Interviewer: The target is a bacterial four helix bundle protein: MGTKSFKDLIVWQKAKQLAVLIYKLTESFPKSELYGLTNQMRRAAISISSNIAESYHRFHKKEKQQMLAIAFGSGSELESQIEIAKVLFPGDNFSEAEKLLQEVQKILNNFLTKS

The starting nanobody, numbered sequentially along its chain, is: EVQLVESGGGVVQPGGSLRLSCAASGFTFSSYDMSWVRQAPGKGPEWVSSILSNVPLSLYADSVKGRFTISRDNSKNTLYLQMNSLRPEDTALYYCARDPLGGFFFGRVEYFDHSSQGTLVTVSS

Here is the predicted structure of the unmutated complex.
């Protein structure tokens, strides 16, 4: 029973770590961004892990691929937002988040490009 | 017929190194993600490392990060595991496995569809 969970997915574990890291990084953003860049980056990060978790429970390959494609798209959105954040907050270090995001995106891409 | 045949096991002192090889035949090697799995005496299988086929990414269990390196040579249909800084707890039967699901379910050996017989690695002084 406890061995059949999305929590066993390595890609989900990495996406969770990424989301937590984005929350920590955005804590230092100005409060004026609470409903702007901070909110958008946090939503994109959560969407990655959430869509991976939901895909685990889909039985049909096409539905699973659709949810993972949404996760991949959210990862691309977050990548763009990190590039903006690097310009706005050049004193912050996003390198760990970028590495985690790249790993998650590579795992998703590997799965999505398999026939 | 899918075949996976590994070699390179042996007895080594703590801190030593070994390189395992896994020769593949009977399928398009370059199209499959490949993994190394180990099984210590009296224990269940433990995922060690995977190398993905469609993207340049290798993944490692926390217990071997920084010490082990997975690689592949698609022109020779061969998978490798370079094991450095070996410890007694690395003692196990090591085998290679084919992963049709693309590493999505790493750590879950039930998703591998073919595996080799295994080569024994013993780390003792």
């Amino acid at each position: 029973m406890g061995t059949k969970s999305f929590k066993d997915l390595i890609v989900w574990q990495k996406a969770k770590q990424l989301a937590v890291l984005i929350y920590k990084l955005t804590e230092s953003f100005p409060k004026s961004e609470l409903y702007g860049l901070t909110n958008q980056m946090r939503r994109a990060a959560i969407s990655i892990s959430s869509n991976i978790a939901e895909s685990y429970h889909r039985f049909h390959k096409k539905e699973k691929q659709q949810m993972l494609a949404i996760a991949f798209g959210s990862g691309s959105e977050l990548e763009s937002q990190i590039e903006i954040a690097k310009v706005l907050f050049p004193g912050d270090n996003f390198s760990e988040a970028e590495k985690l995001l790249q790993e998650v995106q590579k795992i998703l891409n590997n799965f999505l490009t398999k026939s | 017929e899918v075949q996976l045949v590994e070699s390179g096991g042996g007895v080594v002192q703590p801190g030593g190194s070994l390189r395992l090889s896994c020769a593949a035949s009977g399928f398009t090697f370059s199209s499959y993600d490949m993994s190394w799995v180990r099984q210590a005496p009296g224990k269940g299988p433990e995922w060690v490392s995977s190398i993905l086929s469609n993207v340049p990414l290798s993944l490692y269990a926390d217990s071997v990060k920084g010490r082990f390196t997975i690689s592949r040579d698609n022109s020779k249909n061969t998978l490798y595991l370079q094991m450095n800084s070996l410890r007694p707890e690395d003692t196990a039967l090591y085998y290679c496995a084919r992963d049709p699901l693309g590493g999505f379910f790493f750590g879950r050996v039930e998703y591998f569809d073919h595996s080799s017989q295994g080569t024994l690695v013993t780390v003792s002084s």

Designer: All structures and outcomes here are computed rather than measured, with each replacement's effect inferred from how a model rates the predicted interface.

Interviewer: What happens with nanobody Leu59 to Lys, beside CDR2, and Leu101 to Ile in CDR3?

Designer: The pair is predicted to weaken binding greatly. Leu59 originally rests against target Ile107, while Leu101 grazes target Phe111. A charge may suit that nonpolar contact poorly, but the variant cannot be placed reliably.

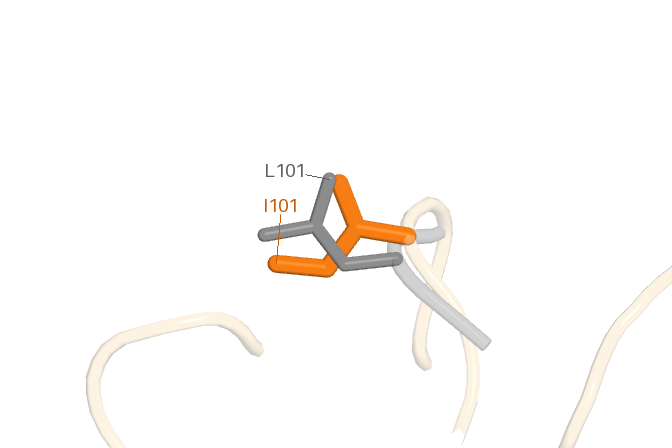
Leu101 to Ile is overlaid on the earlier pose, with old side chains gray, new ones orange and target residues blue in close-ups, though none is near enough here. In every panel, a dashed line is a polar contact in that particular model; the text counts only contacts that most of the models share.

Interviewer: And Leu52 to Ala in CDR2, with Arg108 to Lys in CDR3?

Designer: Predicted binding weakens sharply. In the reference, Leu52 lies against target Ile107 and Asn110, and Arg108 forms a salt bridge with target Asp8. Shorter side chains might not reach, though the new pose is too uncertain to tell.

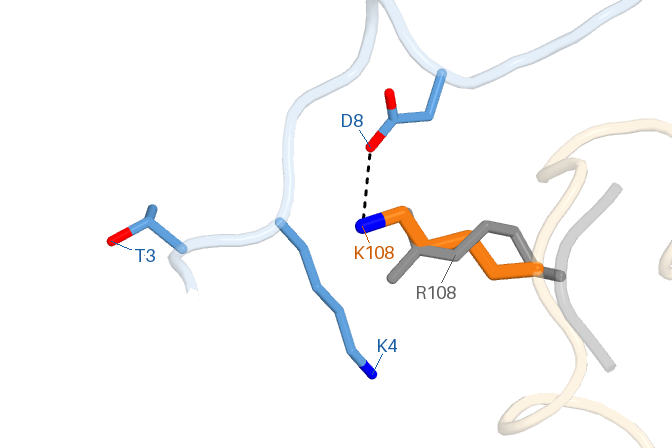
Arg108 to Lys, with target Thr3, Lys4 and Asp8.

Interviewer: What about Asp33 to Tyr in CDR1?

Designer: That alone is predicted to weaken binding severely. Asp33 hydrogen-bonds to target Asn110 and pairs with target Lys114. No dependable pose emerges, but a bulky neutral ring presumably cannot stand in for that small carboxylate.

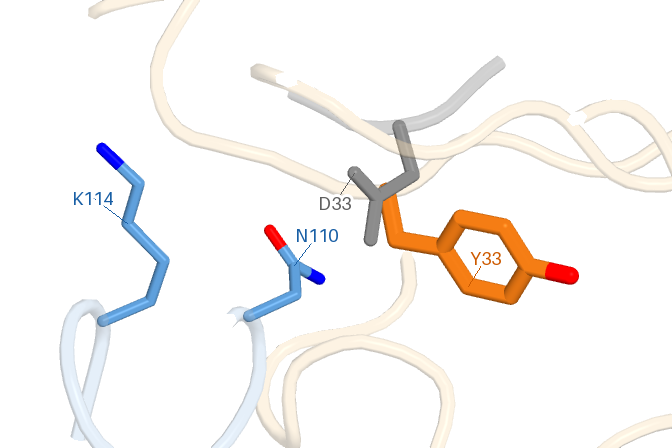
Asp33 to Tyr, with target Asn110 and Lys114.

Interviewer: How do Pro56 to Asp in CDR2 and Phe104 to Ile in CDR3 fare?

Designer: They are predicted to strengthen binding, and this variant becomes the reference. Pro56 only brushes target Lys106, whereas Asp56 makes a backbone hydrogen bond to it. Ile104 gives up target Leu9 but keeps Val11, Leu68 and Phe111, a patch suited to a hydrophobic side chain. Either replacement could be responsible.

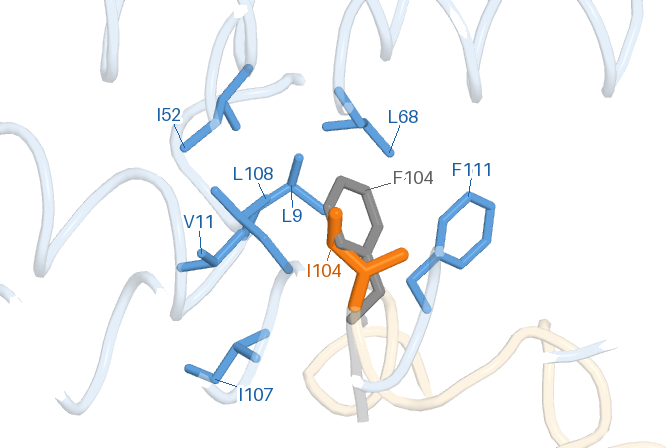
Phe104 to Ile, with target residues including Leu9, Val11, Leu68 and Phe111.

Interviewer: Within CDR3, what of Gly102 to Phe and Phe105 to Lys?

Designer: Binding is expected to weaken. Position 102 loses its backbone hydrogen bond to target Asn110. Phe105 nestles against target Leu9, Tyr56 and Lys64, while lysine merely skims Leu9, suggesting that this surface prefers a ring to a charge.

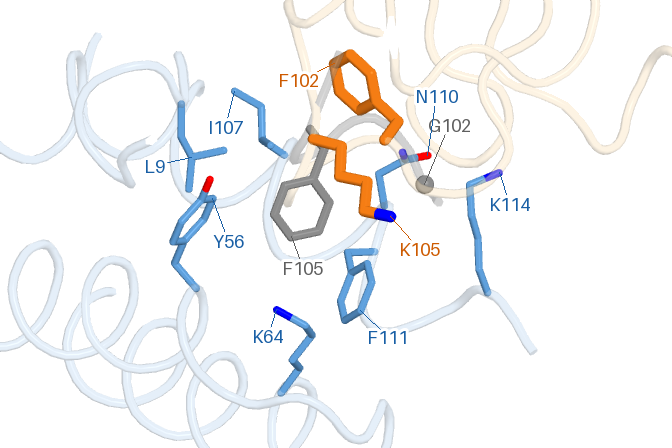
Phe105 to Lys and Gly102 to Phe, with target residues including Leu9, Tyr56 and Asn110.

Interviewer: Suppose the replacements are Leu52 to Ser and Arg108 to Asp?

Designer: Modelled binding weakens markedly, and the pose moves. Small, polar Ser52 loses target Ile107. Asp108 gives up arginine's packing against target Lys4, Asp8 and Tyr56, plus the hydrogen bond to Tyr56, and may be repelled by Asp8.

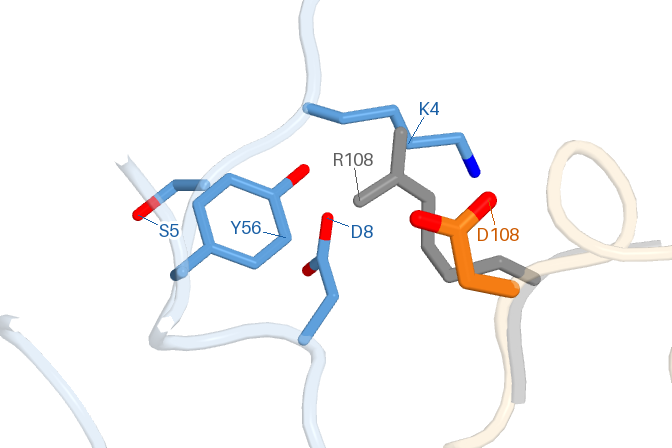
Arg108 to Asp, with target Lys4, Ser5, Asp8 and Tyr56.

Interviewer: And Leu101 to Phe with Glu110 to Asp, both in CDR3?

Designer: Together they strengthen predicted binding, and both join the reference. Their own contacts explain little: before and after, 101 only grazes target Phe111, and 110 target Lys4. Elsewhere some packing is lost, but nanobody Leu57 reaches target Glu103, and target Ile10 gains packing from Leu59 and a backbone-to-backbone hydrogen bond with nanobody Phe106.

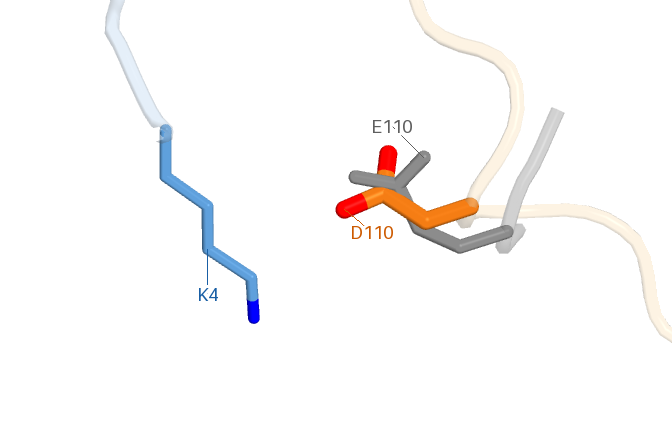
Glu110 to Asp, with target Lys4.

Interviewer: What comes of Asp33 to Ser with Leu52 to Ile?

Designer: This variant is predicted to weaken binding substantially. Ser33 still hydrogen-bonds to target Asn110, but the salt bridge to target Lys114 disappears, as does nanobody Ser53's bond to that lysine. Ile52 loses target Ile107, so shape may matter there as well as hydrophobicity.

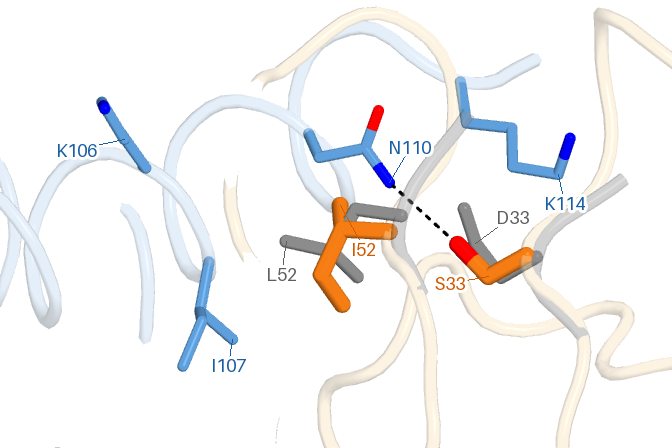
Leu52 to Ile and Asp33 to Ser, with target Lys106, Ile107, Asn110 and Lys114.

Interviewer: How about returning Phe101 to Leu, alongside Ile104 to Leu?

Designer: The prediction is weaker binding. Position 101 stays marginal, while Leu104 keeps target Leu68 and Phe111 but loses Lys64. Nanobody Leu59 also leaves target Ile10. Different branching at 104 could matter, but so could the reversion.

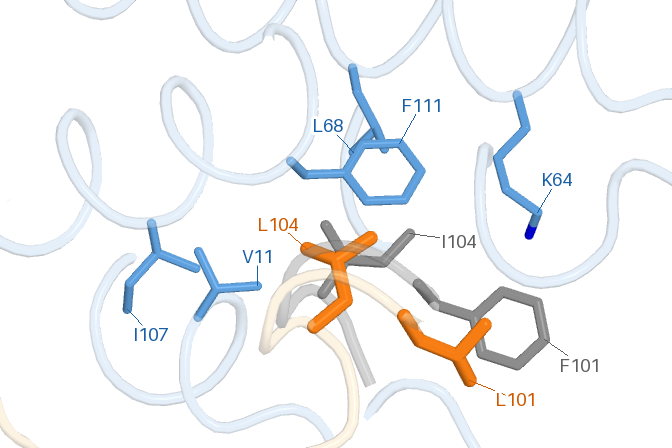
Ile104 to Leu and Phe101 to Leu, with target residues including Lys64, Leu68 and Phe111.

Interviewer: And Phe101 to Pro by itself?

Designer: Computed binding weakens greatly. The faint contact with target Phe111 goes, and neighboring nanobody Gly102 loses its backbone hydrogen bond to target Asn110. Proline restricts the backbone, so it probably distorts the loop.

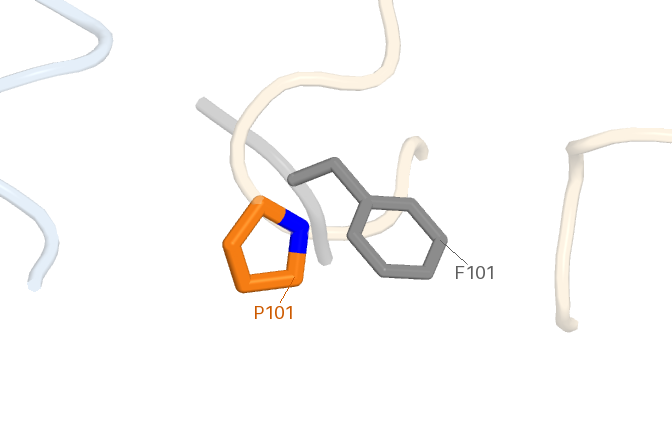
Phe101 to Pro, with no target residue near enough to draw.

Interviewer: What do Tyr32 to Asp in CDR1 and Phe106 to His in CDR3 do?

Designer: They are expected to weaken binding considerably. Local contacts hardly explain it: position 32 still brushes target Lys114, and His106 still packs against and hydrogen-bonds to target Ile10. Nanobody Arg108 does lose its salt bridge with target Asp8, a possible indirect cost.

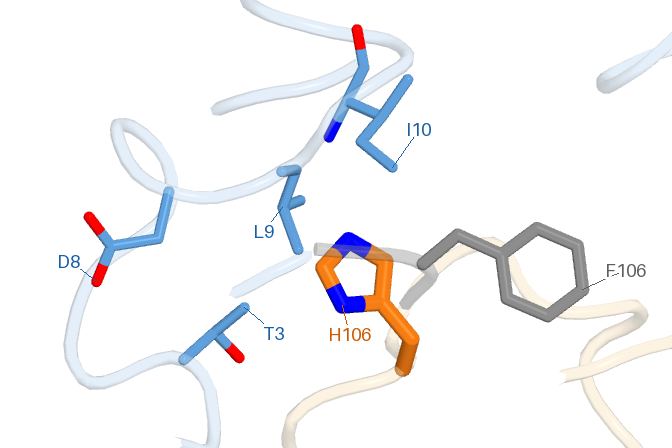
Phe106 to His, with target Thr3, Asp8, Leu9 and Ile10.

Interviewer: What about Ser31 to Asn in CDR1 and Gly107 to Lys in CDR3?

Designer: Much weaker binding is predicted. Position 31 keeps its backbone bond to target Lys114. Lys107 presses on target Ile10, which glycine only skims, and nanobody Leu59's packing and Phe106's backbone bond to Ile10 vanish. The added side chain may displace them.

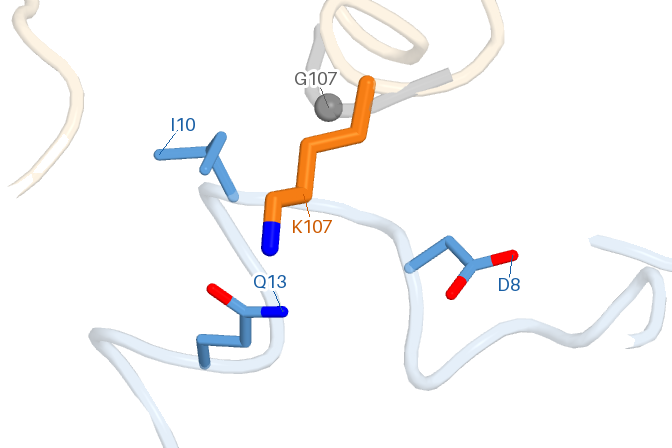
Gly107 to Lys, with target Asp8, Ile10 and Gln13.

Interviewer: And Phe106 to Ile by itself?

Designer: It is predicted to strengthen binding and enters the reference. Like phenylalanine, Ile106 packs against target Ile10 and bonds to its backbone, so the ring seems dispensable. The gain may arise elsewhere, as nanobody Asn54 and Val55 settle against target Asn110, and Val55 against Asn109. However, those Asn110 contacts also appear in variants that fare poorly.

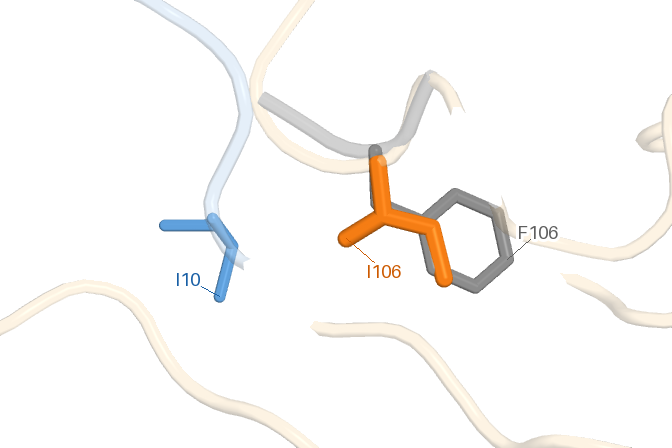
Phe106 to Ile, with target Ile10.

Interviewer: How does Asp33 to Gln with Arg108 to Trp compare?

Designer: It weakens modelled binding. Gln33 keeps the hydrogen bond to target Asn110, and Trp108 spreads across target Lys4, Ser5, Asp8, Leu9 and Tyr56. Both are neutral, though, and the broader packing apparently cannot repay the lost salt bridges to target Lys114 and Asp8.

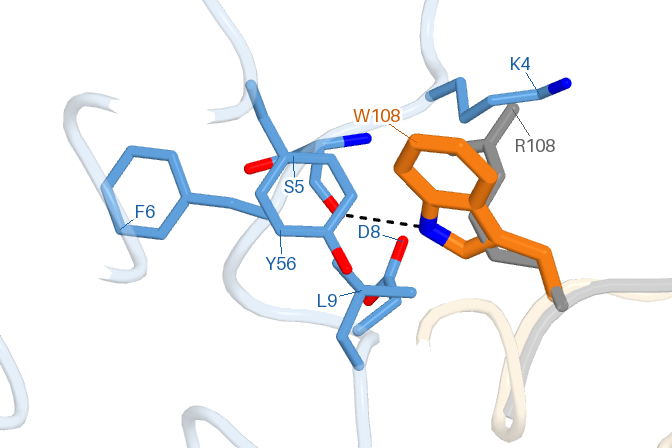
Arg108 to Trp, with target residues including Lys4, Ser5, Asp8 and Tyr56.

Interviewer: What follows from Ser53 to Gly in CDR2 and Gly107 to Glu?

Designer: Binding is predicted to weaken steeply. Without its hydroxyl, position 53 loses the hydrogen bond to target Lys114. Glu107 gains packing along target Asp8, Leu9 and Ile10, but nanobody Leu52 and Asn54 lose their hold on target Asn110, perhaps a poor trade between loops.

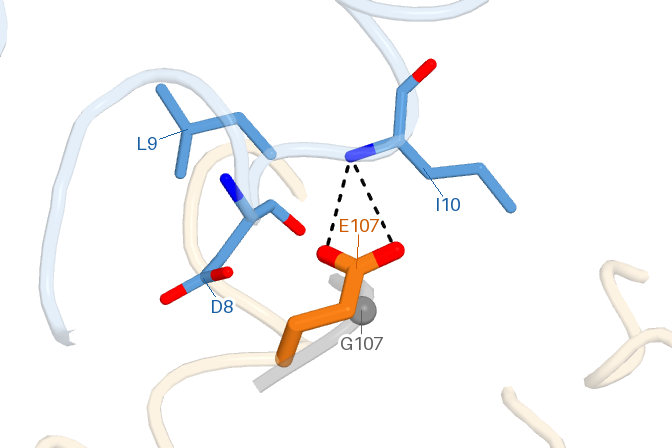
Gly107 to Glu, with target Asp8, Leu9 and Ile10.

Interviewer: And Val55 to Thr in CDR2, also with Gly107 to Glu?

Designer: Again, predicted binding weakens greatly. The more polar Thr55 keeps target Lys106 but loses Asn109 and Asn110, while Glu107 lies against target Asp8 and Leu9. Repulsion from Asp8 could hurt both glutamate variants, although neither isolates that replacement.

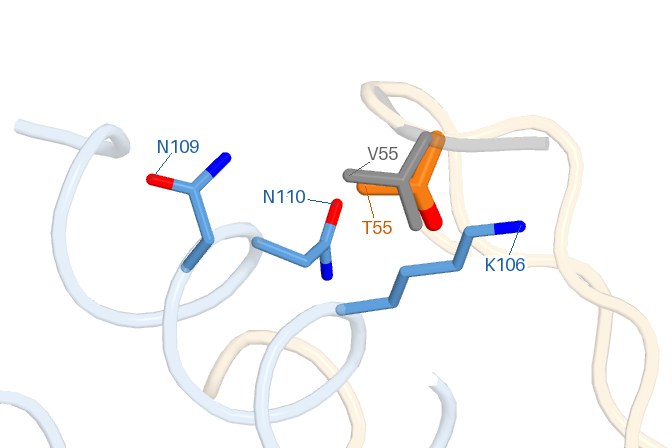
Val55 to Thr, with target Lys106, Asn109 and Asn110.

Interviewer: Which design comes out best overall?

Designer: The one carrying Pro56 to Asp, Leu101 to Phe, Phe104 to Ile, Phe106 to Ile and Glu110 to Asp. It is predicted to bind far more strongly than the start, with a confidently modelled interface: EVQLVESGGGVVQPGGSLRLSCAASGFTFSSYDMSWVRQAPGKGPEWVSSILSNVDLSLYADSVKGRFTISRDNSKNTLYLQMNSLRPEDTALYYCARDPFGGIFIGRVDYFDHSSQGTLVTVSS

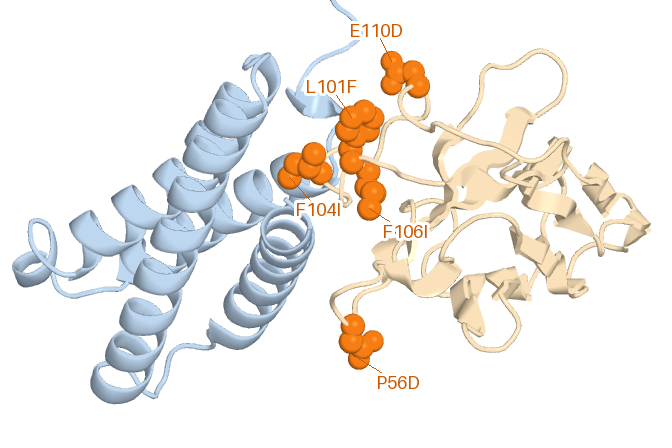
The final complex, with the target pale blue, the nanobody pale orange and side chains that differ from the start as orange spheres.

Interviewer: So what does this target want from a binder?

Designer: The predictions favor polar anchors around hydrophobic packing. Target Asn110 and Lys114 take a small acid at nanobody position 33, supported by hydrogen bonds from Ser53, Asn54 and the backbones of Ser31 and Gly102. Target Asp8 and Lys4 pair with opposite charges, nanobody Arg108 and Asp110 respectively.

For packing, they favor nanobody leucines at 52, 57 and 59 against target Ile107, Ile104 against target Leu68 and Phe111, Phe105 against target Leu9 and Tyr56, and Ile106 against target Ile10.

They argue most directly against tyrosine at nanobody position 33 and proline at 101. Paired replacements also suggest keeping glycine at 102 and 107, and avoiding a smaller residue at 52, a charge at 59 or 105, or extra packing bought at the price of a salt bridge.